# Shaping an antibody against FlbD

An arginine set between a histidine and two tyrosines marks one strand of our target, the flagellar protein FlbD from a PVC group bacterium. The binder is an antibody Fv, with chains VH and VL.

Target: MIKVTDLHGVEYSLNAEQIEKVEQNPDTQIMLLNGHRYYVRESIDDIMARVIQYRAACNAARFVSAVEEQKE

Starting binder: VH: EVQLVESGGGLVQPGGSLKLSCAASGFTFSPAFIHWVRQASGKGLEWVGRINSKYNNYATAYAASMRGRLTISRDDSKNTAFLQMNSLKSDDTAMYYCVISERRSDTQWGQGTLVTVSS VL: DIVMTQSPLSLSVTPGEPASISCRSSQSLDLNDSYTGLEWYLQKPGQSPQPLIYLASFLFSGVPDRFSGSGSGTDFTLKIIRVEAEDAGTYYCMQSQDDPYTFGQGTRLEIK

The two are predicted to dock like this:
């Protein structure tokens, strides 16, 4: 999940695993795999950075779990 | 402060060419869309075209009446956009405005540059 | 192309009275379920257009709150609750839903 802000200033979470594309029109539009479009205040660069951080956190959690299994 | 200054207007004969410039300052240029809008004397506003930002490789779009005669370009290192006009006709006589927008909430218009196409 | 139709084309208002300008589009301007690609501009005599409203109902920074925009789909309204002398000029609606962007014909607001 990544936090985003709608054009009224209200924060909410989107499922980063479901993002199909992120484009400008001219506000940032996030399209999910189900075809729904969300307009957010964050720039495309901000959204990209949040997706990268999300994926990094997920990979770190998998690494920790694999190390704990080997210690058994 | 955002400032937009158009230049390059003037008198040109039918069939001639002209290149307009839009110089911007006071903001980050590369993520913004740039539009050109024109207005004939005493008439309404007409959208001419747009060049998108770095985020979608500077894709362009044009009004149907302008296709084939106009090219919009930009140089982000100089914070400047351009409108190249070819095969000019008398009904292209208008004030030409540059319009910049990164978000709809930050749309800004320049002061315009006059193009007169006359024999 | 989306056709934008404004009414009235001319309006004369006494200072302090309300004004209302209608704009109708030939197609829906919805961008999604929440937002609408419609903008309002004011062009004062001898000046370039200045932004008033974006996304049908959002005020641009610095625009007095006596201005409001409403509507969705194909029917839109700009309202001024108490007109002031500085509000004189020509008001344009513009759709930004689809290329080419298109403007209404304009509504000239005169102050009596």
């Amino acid at each position: 999940m990544i936090k985003v802000t709608d054009l009224h200033g209200v924060e909410y979470s989107l499922n980063a695993e479901q993002i199909e594309k992120v484009e400008q029109n001219p506000d940032t539009q996030i399209m999910l795999l189900n075809g729904h479009r969300y307009y957010v205040r964050e720039s495309i660069d901000d959204i990209m950075a949040r997706v990268i951080q999300y994926r990094a956190a997920c990979n770190a959690a998998r690494f920790v779990s694999a190390v704990e299994e080997q210690k058994e | 402060e955002v400032q937009l200054v158009e230049s390059g207007g003037g008198l040109v004969q039918p069939g001639g060419s002209l290149k307009l410039s839009c110089a911007a300052s006071g903001f980050t240029f590369s993520p913004a869309f740039i539009h050109w809008v024109r207005q004939a004397s005493g008439k309404g506003l007409e959208w001419v075209g747009r060049i998108n930002s770095k985020y979608n490789n500077y894709a362009t779009a044009y009004a149907a009446s302008m296709r084939g005669r106009l090219t919009i370009s930009r140089d982000d290192s100089k914070n400047t956009a351009f409108l190249q006009m070819n095969s000019l006709k008398s009904d292209d006589t208008a004030m030409y405005y540059c319009v910049i927008s990164e978000r709809r909430s930050d749309t800004q218009w320049g002061q315009g540059t006059l193009v007169t196409v006359s024999s | 192309d989306i056709v934008m139709t404004q009414s009235p084309l001319s309006l004369s208002v006494t200072p302090g009275e309300p004004a209302s300008i209608s704009c109708r589009s030939s197609q829906s301007l919805d961008l999604n379920d929440s937002y609408t690609g419609l903008e309002w501009y004011l062009q004062k005599p001898g000046q370039s257009p200045q932004p008033l409203i974006y996304l049908a109902s959002f005020l641009f920074s610095g625009v007095p709150d006596r201005f409001s925009g409403s509507g969705s789909g194909t029917d839109f309204t700009l309202k001024i609750i108490r007109v002031e002398a500085e509000d004189a000029g020509t008001y344009y609606c513009m759709q930004s839903q689809d290329d080419p962007y298109t403007f209404g014909q304009g509504t000239r607001l005169e102050i009596k």

Every structure and binding outcome here is computed, and none is measured. Numbering runs sequentially along each chain. Binder residues carry VH or VL, and all others belong to FlbD.

Initially, VH lies against Q24–D27 and reaches R41, I44 and D45, while VL meets L7, H8, R37 and Y39. Each design is compared with the parent sequence, the best so far, which stays unless a design displaces it.

## Design 1

What follows from VH P31→L, VH S53→T, VH R104→H and VL Y101→L?

Prediction: Together they destabilize the complex. In CDR-H3, VH H104 still hydrogen-bonds to D27 but loses arginine's salt bridge there and its bond to the N25 backbone. Both VH L31 and VH T53 preserve the bonds to Q24. No single replacement can be blamed.

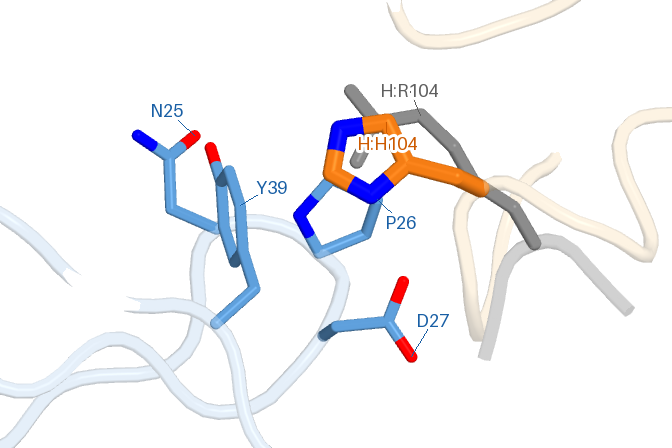
VH R104→H near N25, P26, D27 and Y39, with the old side chain gray, the new orange and the target blue. These views use one predicted model apiece and draw its polar contacts as dashes; the text follows the consensus of the predictions, so the two can differ.

## Design 2

How do VH F33→W, VH Y55→R, VH R103→K and VL F58→L fare?

Prediction: The complex is strongly destabilized. The original residues touch Q24–P26, I44 and D45, R41, and H8, respectively. The variant cannot be placed reliably on the target, so contacts offer no explanation.

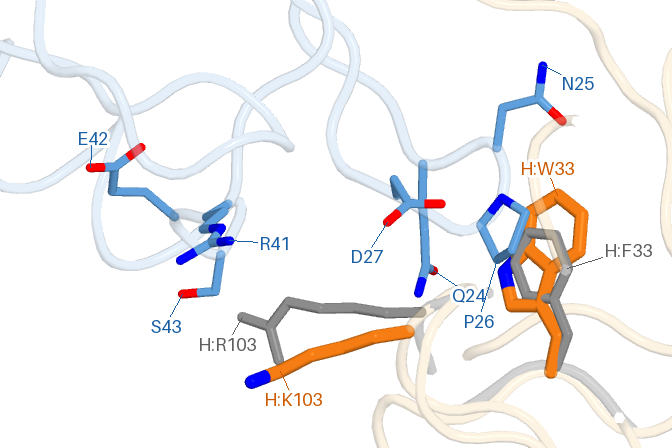
VH F33→W and VH R103→K, laid onto the earlier pose, near Q24–D27 and R41–S43.

## Design 3

What happens with VL Y35→F and VL Y101→H?

Prediction: This pair destabilizes the complex. Without its hydroxyl, VL F35 in CDR-L1 cannot hydrogen-bond to the L7 backbone, and it packs against L7 and H8 instead of L7 and Y39. VL 101 only grazes N25 beforehand, so the missing bond is the likelier cause.

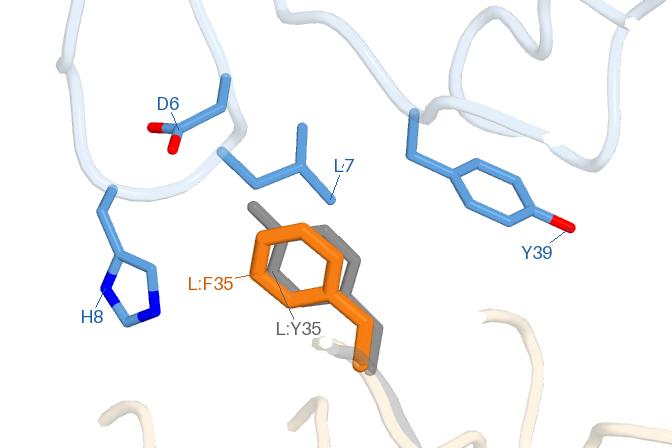
VL Y35→F beside D6, L7, H8 and Y39.

## Design 4

What does VH S105→Y do in CDR-H3?

Prediction: It destabilizes the complex. Serine has no lasting contact, and tyrosine merely brushes D27 and R41. VH N56 gains a bond to the Q24 backbone, so the contacts leave the decline unexplained.

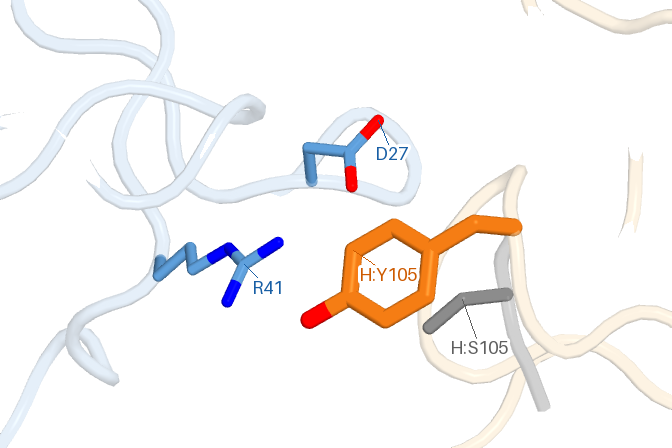
VH S105→Y near D27 and R41.

## Design 5

Where do VH Y55→R, VH E102→P, VH R104→K and VL L31→F lead?

Prediction: Destabilization of the complex is expected. VH R55 forms a salt bridge with D45, and VL F31 pairs backbones with R37. However, VH K104 lacks arginine's bonds to the N25 backbone and D27 side chain, and proline may constrain CDR-H3. Their separate effects are unknown.

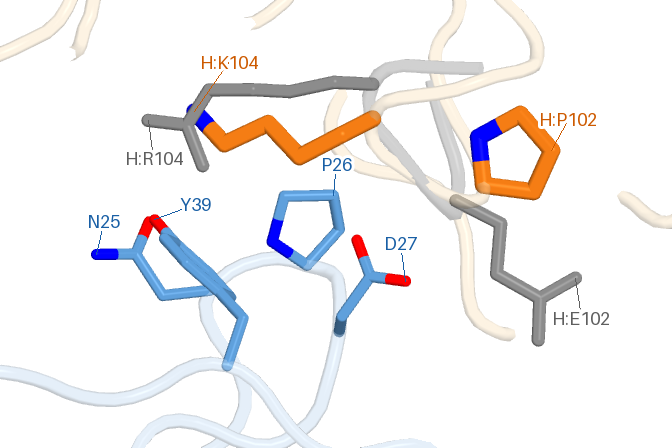
VH R104→K and VH E102→P near N25–D27 and Y39, with the old binder laid onto the new pose.

## Design 6

What is the effect of VL Q97→F in CDR-L3?

Prediction: This replacement stabilizes the complex. Glutamine makes no consistent contact, whereas phenylalanine packs against R37 and hydrogen-bonds to it through its own backbone. An aromatic ring plausibly suits arginine's long chain and flat, charged tip. VH R104 gains bonds to N25 and Y39, while VH Y55 releases I44 and D45. VL F97 joins the parent sequence.

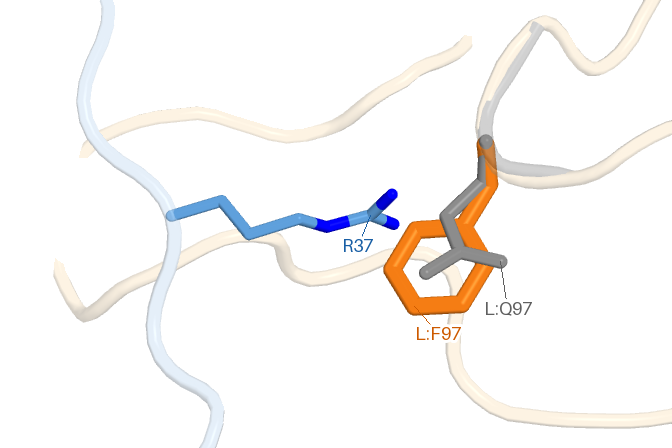
VL Q97→F beside R37, with the old binder laid onto the new pose.

## Design 7

What comes of VH S101→R, VH E102→F, VH R103→N and VL F58→T?

Prediction: The set destabilizes the complex. Small VL T58 in CDR-L2 scarcely reaches H8, which phenylalanine covers. VH R104 gains a salt bridge to D27 but gives up P26 packing and side-chain bonds to N25 and Y39. Either disturbance could contribute.

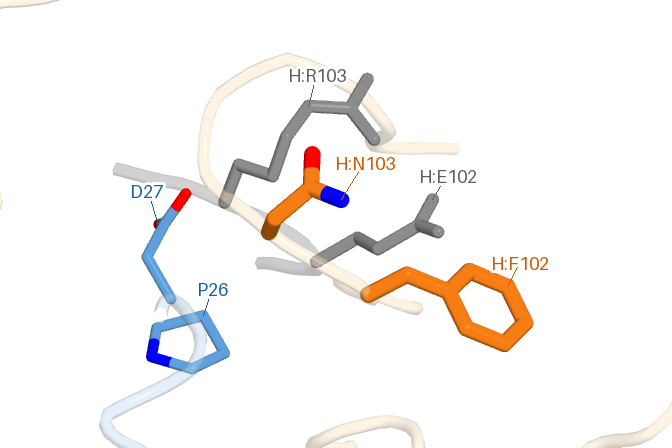
VH R103→N and VH E102→F near P26 and D27.

## Design 8

How does the complex respond to VH S101→G, VH R103→T, VL L55→Y and VL D98→E?

Prediction: It is greatly destabilized. VL Y55 adds contacts with L7 and D27, but VL E98 loses aspartate's salt bridge to R37, suggesting that reach matters alongside charge. VH R104 also loses bonds to N25 and Y39, so the cause remains uncertain.

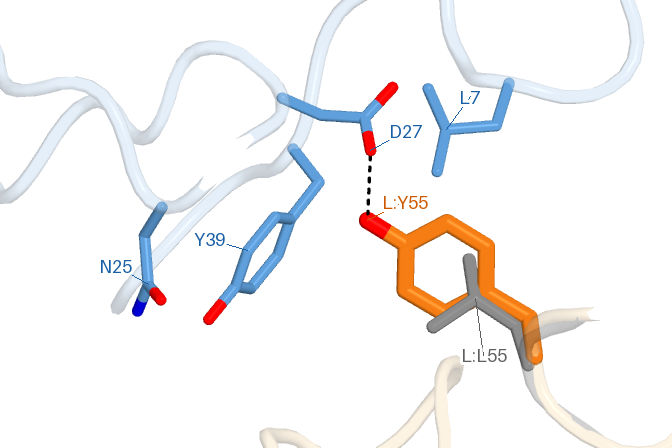
VL L55→Y near L7, N25, D27 and Y39, with the old binder laid onto the new pose.

## Design 9

What about VL N32→K in CDR-L1?

Prediction: Lysine destabilizes the complex. Asparagine hydrogen-bonds to the R37 backbone and packs against H36 and Y38, while lysine only leans on R37. A short amide probably fits this strand better than a long, positive side chain.

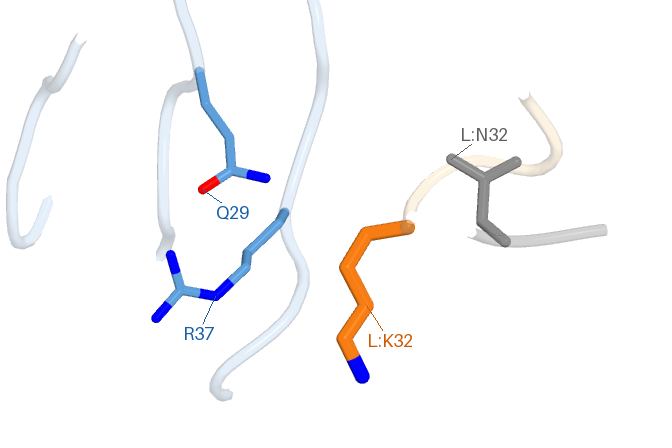
VL N32→K near Q29 and R37, with the old binder laid onto the new pose.

## Design 10

What results from VH S101→Q, VH R104→V, VL D33→E and VL F58→Y?

Prediction: The combination stabilizes the complex. The longer VH Q101 settles against P26, and VL E33 reaches Y38 to pack and hydrogen-bond. VL Y58 keeps a ring on H8. VH V104 sheds arginine's side-chain bonds but retains its backbone bond to D27, so a positive charge appears dispensable here. Several VH contacts with Q24 disappear. Credit cannot be divided, and all these replacements carry forward.

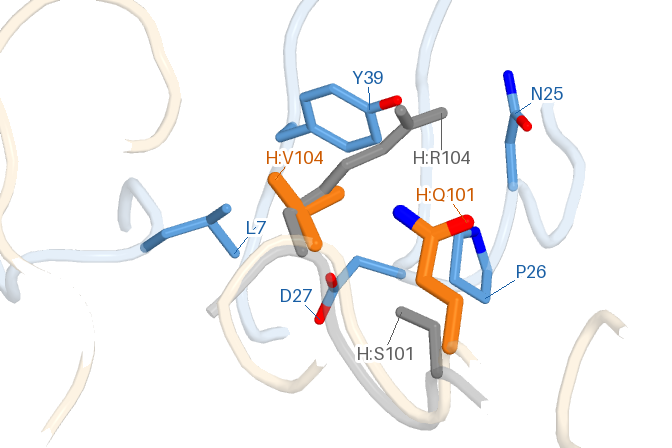
VH R104→V and VH S101→Q near L7, N25–D27 and Y39.

## Design 11

How does VL N32→Y compare with the new parent sequence?

Prediction: Tyrosine sharply destabilizes the complex. It still packs against H36 and Y38, but the bond to the R37 backbone is gone, and VL E33 loses Y38. As with lysine, packing seems a poor substitute for asparagine's hydrogen bond.

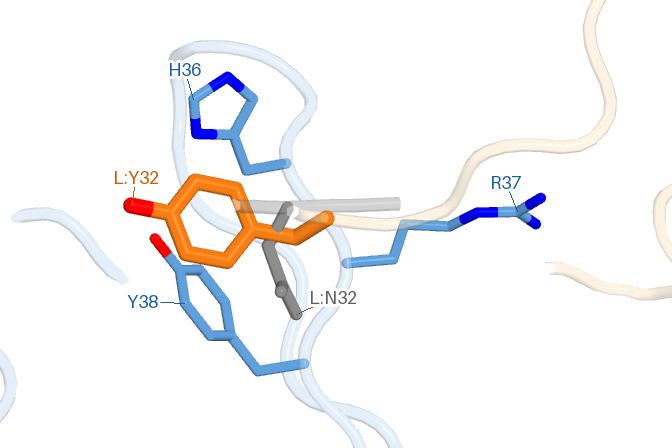
VL N32→Y beside H36, R37 and Y38.

## Design 12

What do VH E102→Q and VL Y35→E bring?

Prediction: They stabilize the complex. VL 35 gives up D6, L7 and H8, keeps its Y39 packing and now hydrogen-bonds to the Y39 backbone, where a carboxylate can accept a bond from the strand's amide. VH V104 gains L7, and VL L55 gains Y39. VH 102 only skims P26 either way, which points to VL E35 without isolating it. Both enter the parent sequence.

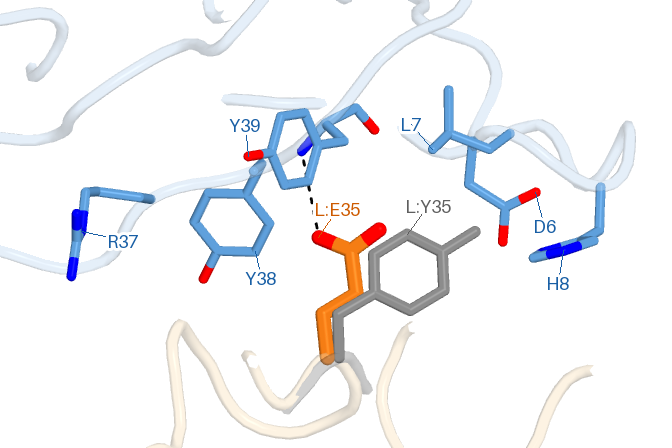
VL Y35→E near D6–H8 and R37–Y39.

## Design 13

What happens under VH F33→S, VL L31→R, VL E35→Q and VL Y58→E?

Prediction: A large destabilization of the complex follows. VL R31 bonds to Q29 and Y39 but brings positive charge close to R37. VH S33 loses the ring's packing on N25 and P26, and VL E58 trades H8 packing for a hydrogen bond. VL Q35 preserves glutamate's contacts. Repulsion and lost packing are both plausible causes.

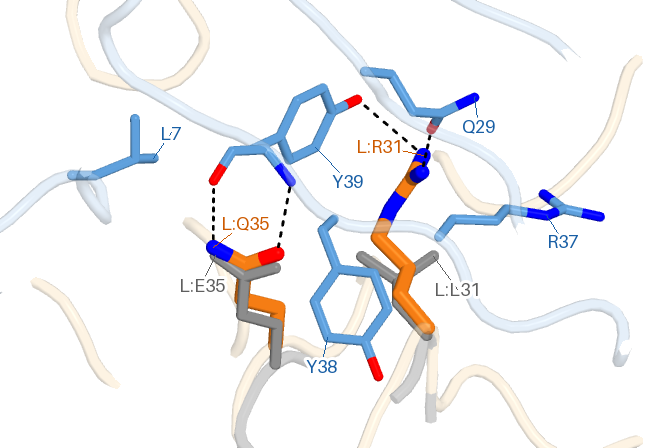
VL L31→R and VL E35→Q near L7, Q29 and R37–Y39.

## Design 14

How do VH Y55→N, VL N32→V, VL E35→Y and VL Y58→S perform?

Prediction: These replacements destabilize the complex severely. VL V32 and VL Y35 keep their packing but lose the bonds to the R37 and Y39 backbones. VL L31 also leaves R37, and VL S58 hardly meets H8. A weakened hold on the strand is a likely contributor.

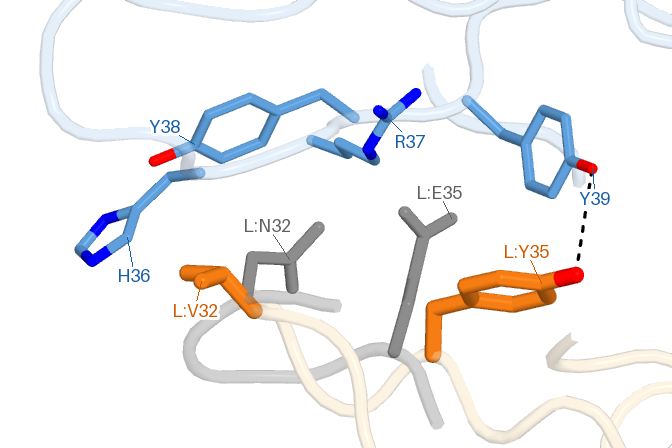
VL N32→V and VL E35→Y beside H36–Y39.

## Design 15

What changes with VH F33→P and VL E35→D?

Prediction: The complex is destabilized. VH P33 in CDR-H1 keeps P26 but loses N25. VL D35, a carbon shorter than glutamate, has no sustained contact and apparently falls short of Y39. Either loss may matter.

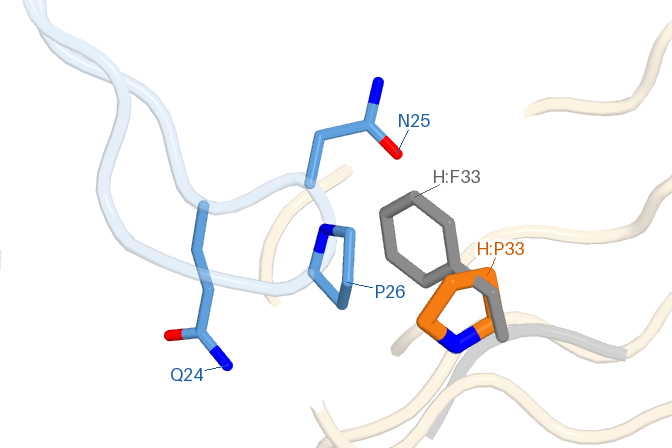
VH F33→P near Q24, N25 and P26.

## Design 16

What does VL L31→R do alone?

Prediction: On its own, it strongly destabilizes the complex. The backbone bond to R37 and packing on R37 and Y39 persist, but like charges now sit together, making repulsion the likely reason. VL E33 also loses Y38, and VH V104 loses L7. This replacement could account for much of Design 13's result.

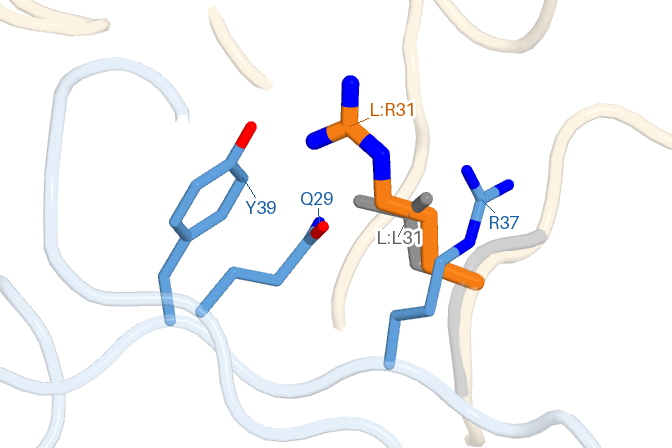
VL L31→R near Q29, R37 and Y39.

## What FlbD asks of a binder

Design 12 is the best overall, predicted to form a far more stable complex than the start, with a confidently modelled interface. It carries VH S101→Q, E102→Q and R104→V, plus VL D33→E, Y35→E, F58→Y and Q97→F.

Final binder: VH: EVQLVESGGGLVQPGGSLKLSCAASGFTFSPAFIHWVRQASGKGLEWVGRINSKYNNYATAYAASMRGRLTISRDDSKNTAFLQMNSLKSDDTAMYYCVIQQRVSDTQWGQGTLVTVSS VL: DIVMTQSPLSLSVTPGEPASISCRSSQSLDLNESETGLEWYLQKPGQSPQPLIYLASYLFSGVPDRFSGSGSGTDFTLKIIRVEAEDAGTYYCMQSFDDPYTFGQGTRLEIK

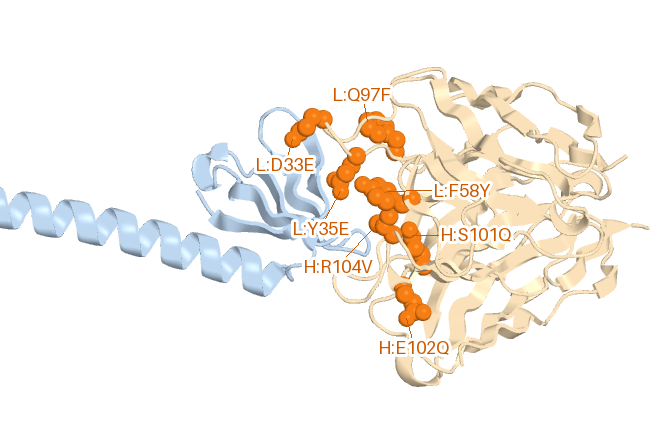
The whole final complex, with FlbD pale blue, the binder pale orange and side chains that differ from the start as orange spheres.

The predictions favor a close hold on the H36–Y39 strand. CDR-L1 supplies uncharged VL L31 against R37, the short amide of VL N32 for the R37 backbone, and glutamates at VL 33 and VL 35 that reach Y38 and the Y39 backbone. In CDR-L3, aromatic VL F97 and acidic VL D98 complement the R37 side chain.

On the flanks, the models favor rings at VL 54 and VL 58 against H8, and at VH 33 against N25 and P26. VH Q101 and VH R103 pack on P26 and D27, while compact VH V104 touches L7, D27 and Y39. Most of these preferences rest on grouped replacements or retained residues, so they are tentative.

The clearest predicted warnings are against positive charge at VL 31, lysine or tyrosine at VL 32, and tyrosine at VH 105. Changing the length of the acids at VL 35 or VL 98 also looks risky, since the same charge can miss its partner.